Shaping a minibinder against MraZ

A proline lies in an exposed strand of the target, offering a small nonpolar ring amid lysines, arginines and aspartates. The target is the transcriptional regulator MraZ from Sphingomonadales, and the binder is a 64-residue miniprotein. Every structure here is a prediction, and every verdict on binding is calculated from such structures, not measured.

Target sequence: MSDFGGYSGQAYSPAGDKGRFVLPPDFRKAVKESSGGQKILCLAKHDRWKCLVGFGLSRHDELENQLDREEKNAVASGQPFDREMRALRLFGYKKLPFDDSGRFVMPDMLRRRAGIEDGIFIHGGGRFFTVWAPDELANMPAEWEDLQADCEDLIAEAEAKAAKKGGAK

Starting binder: SFSEEEWEEKFEAFLARQDELEDKHGGEITPEVSDEIQDFAISELLGFRATPIRNEEELFAALQ

Structure prediction before any mutation:
């Protein structure tokens, strides 16, 4: 039985130089727990939204079960289902090392496909988390307004913290 | 597997390799630099074979 409790909460992390980003502390801990204590982040493009999905290594088996369920549901609803193509999408995630401070280098392909430039907003989703460019989250429909507001608040907080540190005595 | 200290040292080496490759390519993050950095991370930190640039080069050579 896994001690891993899932991904919850939200955070914002400004971009570093050279495609470097920082996985925020709570997500760093959760990913490490999911990855058997290894500092390995799994990252992929979301199927439908212009964002990424992140998770730890233990998600692999859950994705196998998800693939089986999707096929069963498609058969039950009379919908065509290309299992091989779907598997390529589910298991095409990248494995990325990170360090104690949470630093990792985002593959350029993923960064561009998600529209990520100045920073990332991260929101828990239970068995995974989403990683957003704030501008792309802002483009989502009205039912996303609470997440959009949370993102704006966290950016403002980060900017205020950076201004205080940069203007410090 | 690596100790915590060994992992952190290897991660610093990985970042230094990124710096080196970007300097070689004029300070740009290009798809080629990104792929090479990720291949290095796979081989040195993740302990398994990357999708090799060599295989892509072999394919391109075969098409010539």
């Amino acid at each position: 039985m896994s001690d891993f409790g899932g991904y919850s909460g939200q955070a914002y992390s400004p971009a570093g130089d050279k495609g470097r980003f920082v996985l925020p502390p709570d997500f760093r801990k959760a990913v490490k727990e999911s990855s058997g204590g290894q500092k390995i982040l799994c990252l992929a493009k979301h199927d439908r939204w212009k964002c990424l999905v992140g998770f730890g290594l233990s998600r692999h088996d859950e994705l196998e079960n998800q693939l089986d369920r999707e096929e069963k549901n498609a058969v039950a609803s009379g919908q065509p289902f290309d299992r091989e193509m779907r598997a390529l999408r589910l298991f095409g995630y990248k494995k990325l090392p990170f360090d104690d401070s949470g630093r990792f280098v985002m593959p350029d392909m993923l960064r561009r496909r998600a529209g990520i430039e100045d920073g990332i907003f991260i929101h828990g989703g239970g068995r995974f988390f989403t990683v957003w460019a704030p501008d792309e989250l802002a483009n989502m429909p009205a039912e996303w307004e609470d997440l959009q507001a949370d993102c704006e608040d966290l950016i403002a907080e980060a900017e205020a913290k950076a201004a205080k540190k940069g203007g410090a005595k | 597997s690596f100790s915590e200290e060994e992992w952190e040292e290897k991660f610093e080496a990985f970042l230094a390799r990124q710096d080196e490759l970007e300097d070689k390519h004029g300070g740009e993050i290009t798809p080629e630099v990104s792929d090479e950095i990720q291949d290095f991370a796979i081989s040195e930190l993740l302990g398994f074979r990357a999708t090799p640039i060599r295989n892509e080069e072999e394919l391109f050579a075969a098409l010539q």

The proline is the target's P97. Binder residues W7 and F11, on the first helix, and A41, L45 and L46, on the second, gather around it. Each mutant is compared with the working design, the best so far, and mutations always refer to the binder.

E8Y+F11H comes out far behind in the prediction. In the first helix, E8 forms a salt bridge with target K39 and a hydrogen bond to the backbone of target D100, while F11 covers target P97, F98, D99 and R103. Losing the charge and making the ring more polar could both hurt, and the mutant cannot be placed reliably.

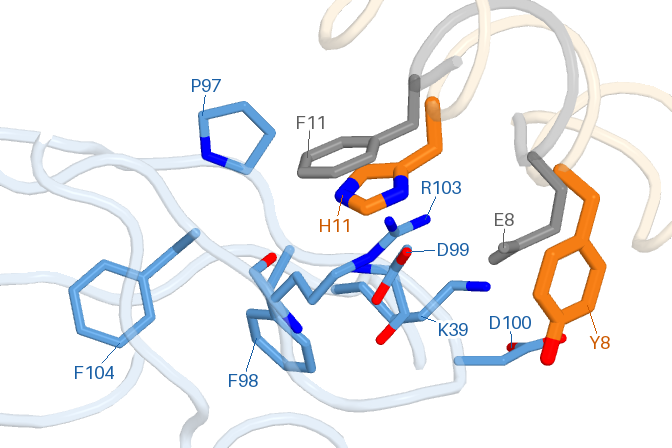
E8Y+F11H overlaid on the earlier pose near target K39, P97 and D100, with old side chains gray, new ones orange and target residues blue. Here and below, any dashes link polar atoms that lie close in one sampled model; the text follows the consensus of the predictions, so the two can differ.

With F14T+Q18H, predicted binding is much weaker. Both original side chains lie against target V105, and Q18 also hydrogen-bonds to target R20 and the K18 backbone. No dependable pose emerges, perhaps because threonine covers little of the valine and suits a helix poorly.

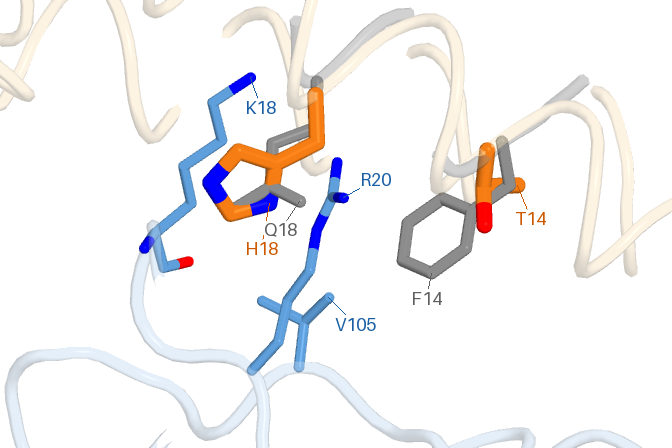
F14T+Q18H overlaid on the earlier pose, beside target K18, R20 and V105.

The calculation strongly disfavors F11Q+F14L. The aromatic rings over target P97 and V105 disappear together, and the binder's position becomes uncertain. Lost nonpolar coverage is a plausible cause.

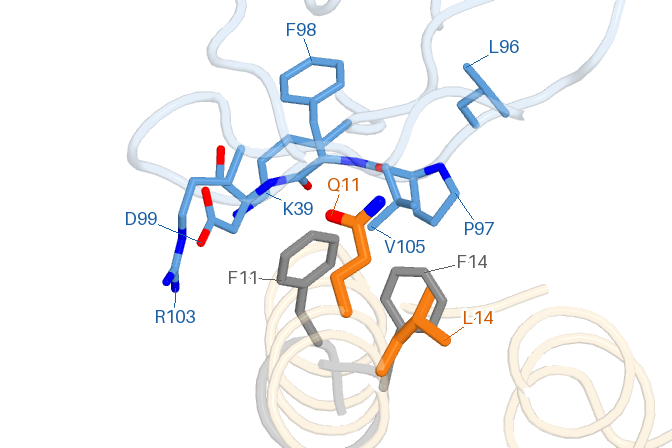
F11Q+F14L overlaid on the earlier pose, near target P97, F98 and V105.

E4A+E12R is predicted to be very harmful. The first helix gives up the glutamates pairing with target K32 and K39 (E4) and R103 (E12), and no clear pose results. An arginine beside target R103 may add repulsion.

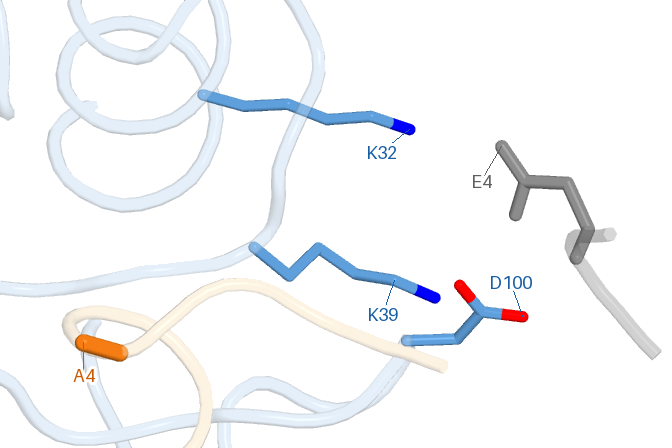
E4A overlaid on the earlier pose, with target K32, K39 and D100.

The modelled interface deteriorates sharply with D19H+I29G. D19 forms salt bridges with target K18 and R20, and I29, in the following loop, rests against that lysine. Neither replacement is likely to fill the same role, and the docking becomes unreliable.

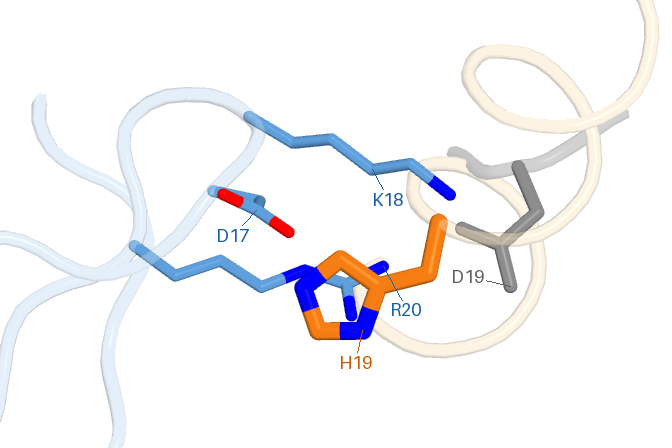
D19H overlaid on the earlier pose, with target D17, K18 and R20.

F11N+I29T also falls far behind in the prediction. Smaller, more polar residues replace the nonpolar contacts at target P97 and K18, which may be why the binder finds no settled position.

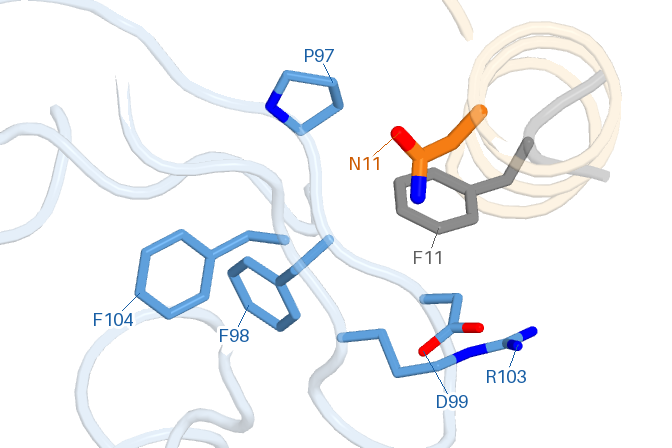
F11N overlaid on the earlier pose, near target P97, F98 and R103.

For E4D+E22W, predicted binding is much stronger. The shorter D4 only grazes target K39, dropping the salt bridges but also the close approach to the like-charged target D100. At the helix's other end, W22 lies against target K18 as the glutamate did, presumably offering the lysine a broader surface. Binder W7 gains contact with target I40, while binder Q38 leaves target P107. Either mutation could be responsible, and both enter the working design.

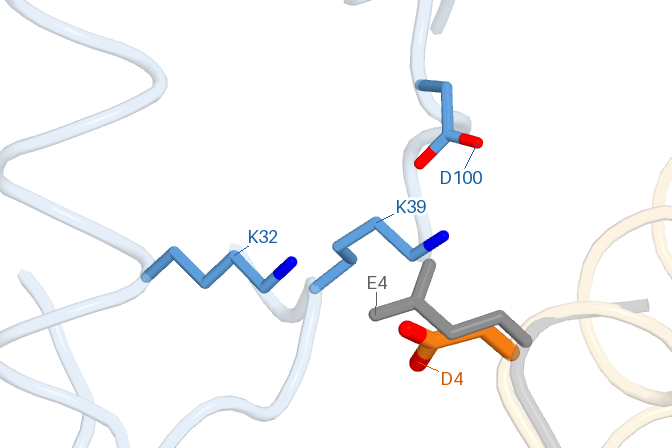
E4D with target K32, K39 and D100.

E8L+F48M is heavily disfavored by the calculation, and its pose is uncertain. Leucine cannot reproduce the polar bonds of E8, and flexible methionine may poorly replace the loop's F48 ring against target I40, K95 and P97.

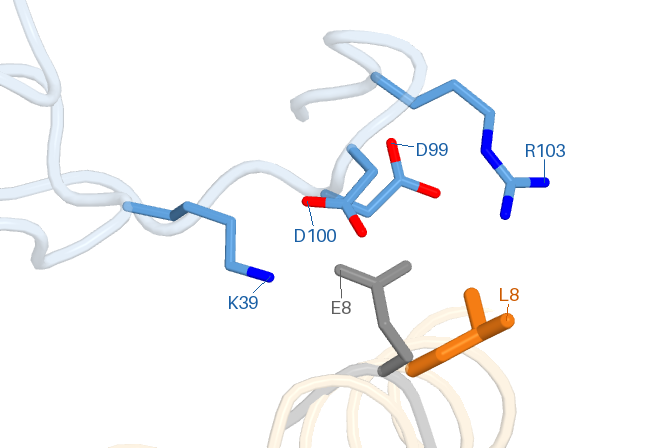
E8L with target K39, D99 and D100.

Predicted binding is far weaker for E8D+F48Y. D8 keeps the salt bridge to target K39 but loses the backbone hydrogen bond at target D100, suggesting that length matters as well as charge. Y48 makes no lasting target contact, possibly because its hydroxyl fits the nonpolar patch badly.

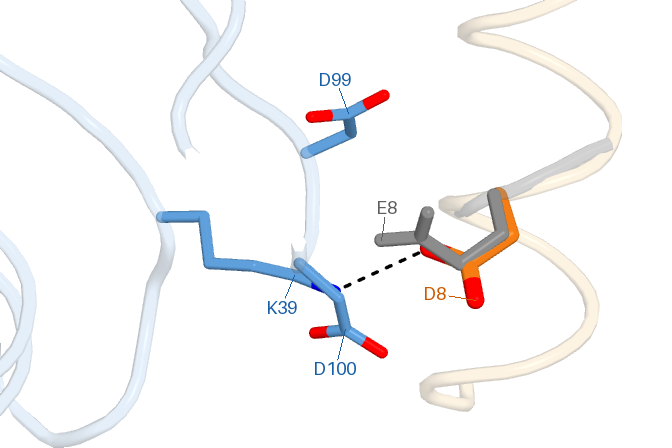
E8D with target K39, D99 and D100.

With E8V+E32M, the modelled interface deteriorates greatly. V8 retains none of the glutamate's contacts, and position 32 in the second helix disengages from target M109. Binder F11 also loses target R103, a set of losses that new contact between binder D19 and target K18 apparently cannot offset.

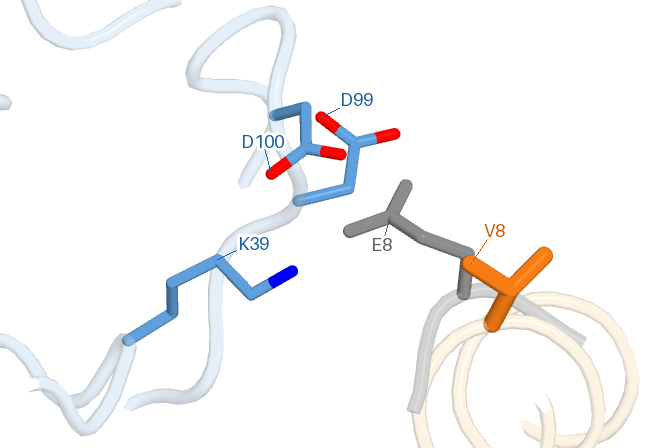
E8V with target K39, D99 and D100.

E8D+F11Q is predicted to do great harm. D8 again holds target K39 without the backbone bond. Q11 touches target D99 and hydrogen-bonds to the R103 backbone, but leaves P97 and F98, and the pose shifts. A new hydrogen bond seems poor compensation for the ring.

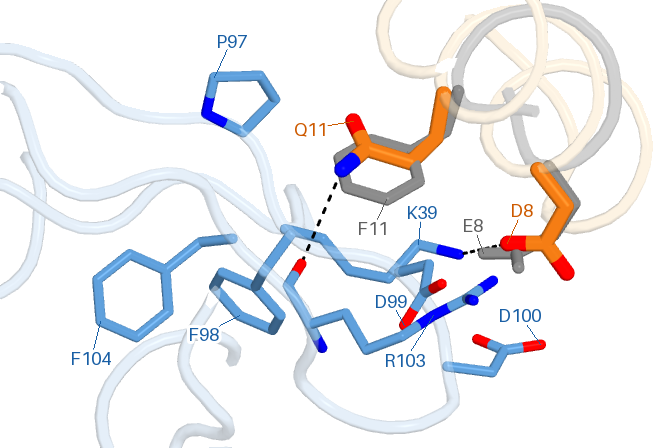
E8D+F11Q among target K39, P97, D99 and R103.

E12Y+I42F comes out a long way behind in the prediction. Y12 merely brushes target R103, where glutamate made a salt bridge. F42, in the second helix, meets target P97 as isoleucine did, but its bulk may disturb neighbors: binder W7 loses target I40, and binder F48 loses target K95.

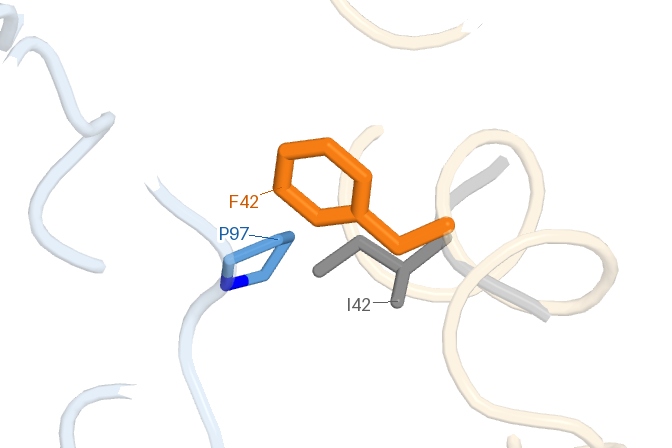
I42F beside target P97.

The calculation weighs heavily against F11R+L15V. A charged side chain replaces the ring on target P97, and a shorter one replaces the leucine against target R20. Without a trustworthy pose, the cause is open, though arginine beside target R103 is a natural suspect.

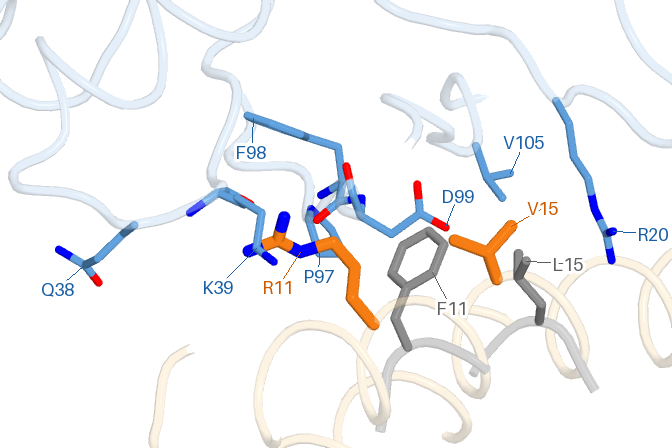
F11R+L15V overlaid on the earlier pose, near target R20, P97 and F98.

The modelled interface improves with Q18M+L46F. M18 gives up the glutamine's hydrogen bonds to target K18 and R20 and makes no persistent contact, while F46 keeps the leucine's place on target P97. Aromatic rings pair well with proline, but these contacts do not establish the source of the gain. Both mutations join the working design.

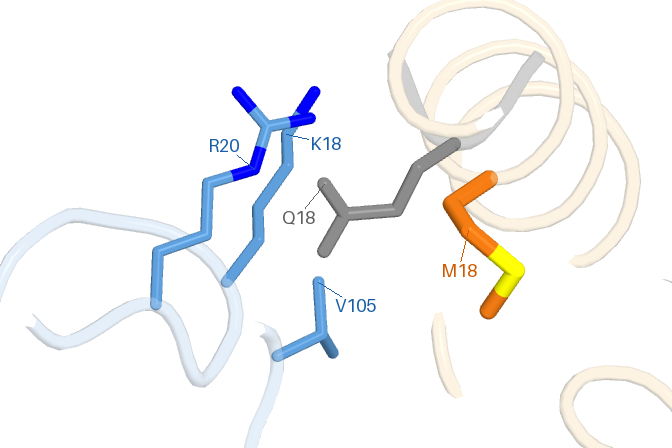
Q18M with target K18, R20 and V105.

L15T+A50E is predicted to be harmful. T15 keeps a backbone hydrogen bond to target R20 but no longer lies against it, and loop position 50 loses its backbone bond to target K95. Binder R49 picks up a bond there but approaches the like-charged target K94, which may contribute.

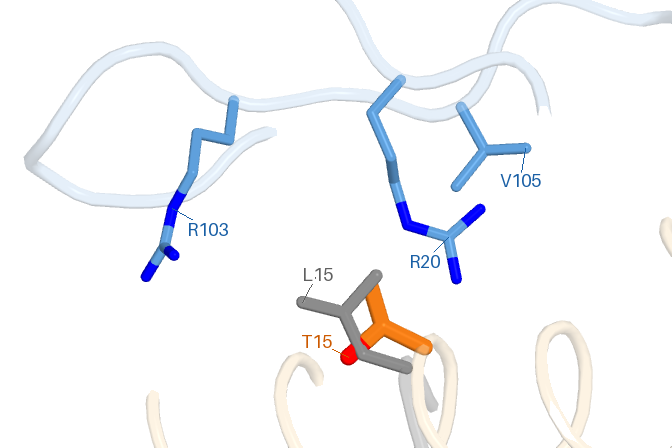
L15T with target R20, R103 and V105.

L15V+R54E is predicted to be harmless, with no real gain, so the working design stays. V15 still leans on target R20, though without the backbone bond. Loop position 54 sheds a salt bridge to target E64, contact with target F91 and an unfavorable approach to target R83. Meanwhile binder F14 and M18 gain target P97 and V105, respectively, so the effects may cancel. This tolerance of valine points to F11R as the problem in F11R+L15V.

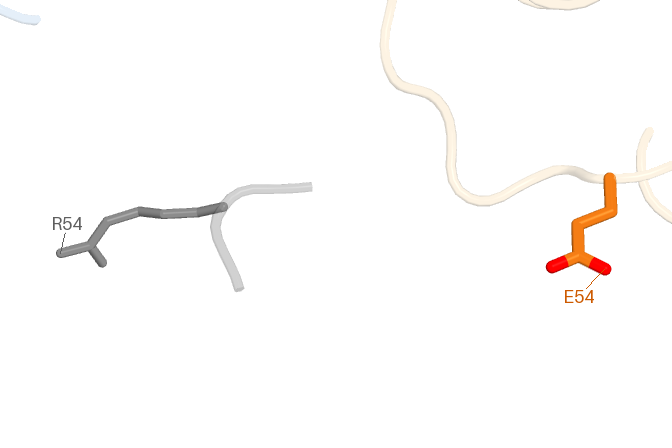
R54E, with the old binder overlaid on the new pose and no target residue near enough to draw.

E36A+T51S comes out ahead in the prediction and becomes the working design. Position 36, in the second helix, has no stable target contact before or after, and loop position 51 lets go of target K94. Binder M18 settles onto target V105, while binder A50 loses its backbone bond to target K95. The contacts offer no clear explanation.

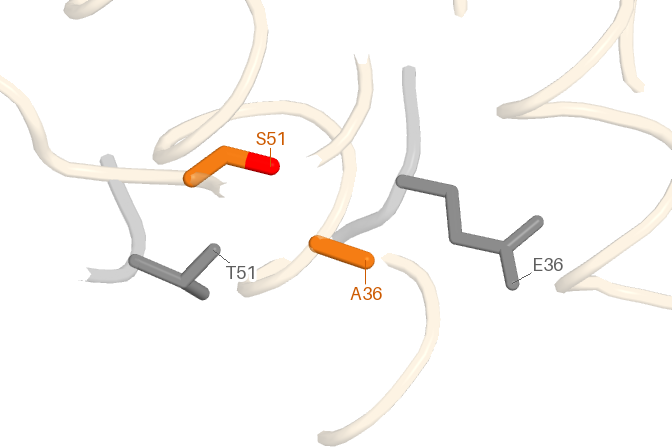
E36A+T51S, with the old binder overlaid on the new pose and no target residue near enough to draw.

Predicted binding is weaker with F11L+D39V. L11 still covers target P97, F98 and D99 but misses R103, which binder L15 now touches. The second helix loses the salt bridge from binder D39 to target K94, and binder M18 slips off target V105. Any of these losses could contribute.

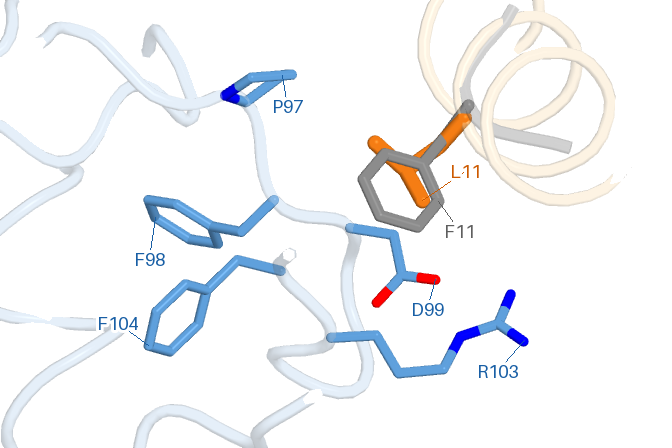
F11L with target P97, F98, D99 and R103.

The calculation disfavors F11L+P31I. I31, early in the second helix, keeps the proline's contacts with target D108, M109 and R112, while L11 again misses target R103. Binder D19 also loses its salt bridge to target K18. The shared F11L suggests that leucine only partly replaces the ring.

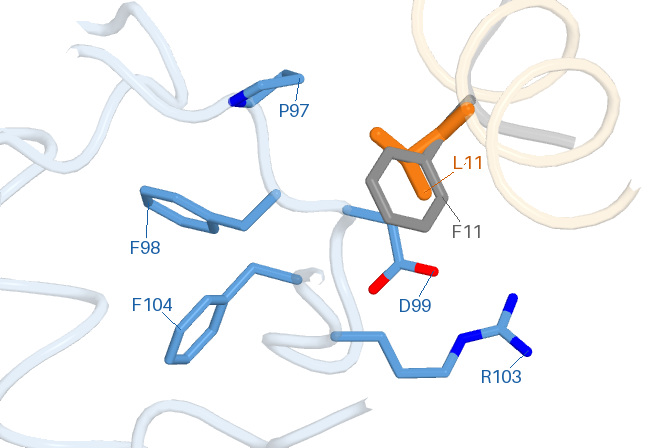
F11L beside target P97, F98, R103 and F104.

The best design overall carries E4D+Q18M+E22W+E36A+L46F+T51S, and its predicted binding is much stronger than that of the starting binder.

Final binder: SFSDEEWEEKFEAFLARMDELWDKHGGEITPEVSDAIQDFAISELFGFRASPIRNEEELFAALQ

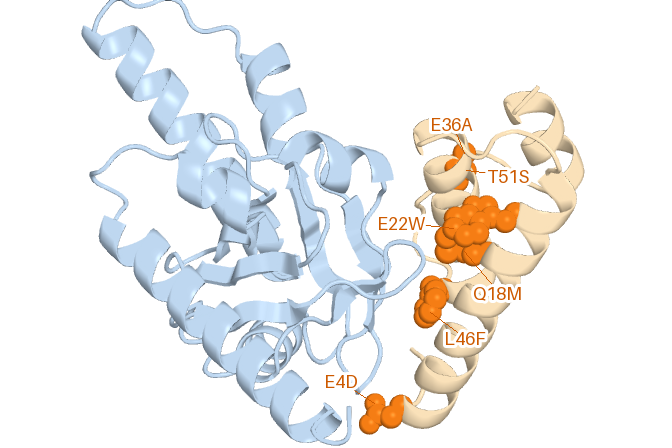
The whole final complex, with the target pale blue, the binder pale orange and side chains that differ from the start as orange spheres.

The predictions favor a nonpolar cluster around target P97, built from binder W7, F11, I42, F46 and F48, with F14 and M18 covering target V105. Around it, they favor acids facing the target's basic residues: E8 at K39, E12 at R103, D19 at K18 and R20, and D39 at K94. Binder W22 lies against target K18, a nonpolar residue at 15 meets target R20, and binder D35 and Q38 hydrogen-bond to the target backbone at D108, M109 and V105.

Because mutations came in pairs, preferences at single positions remain inferences. Every mutant replacing binder F11 or E8 falls behind, so the predictions most consistently favor phenylalanine and full-length glutamate there. They also argue against polar or charged residues facing the proline, replacing the ring at 48, and removing the acids at 12, 19 and 39.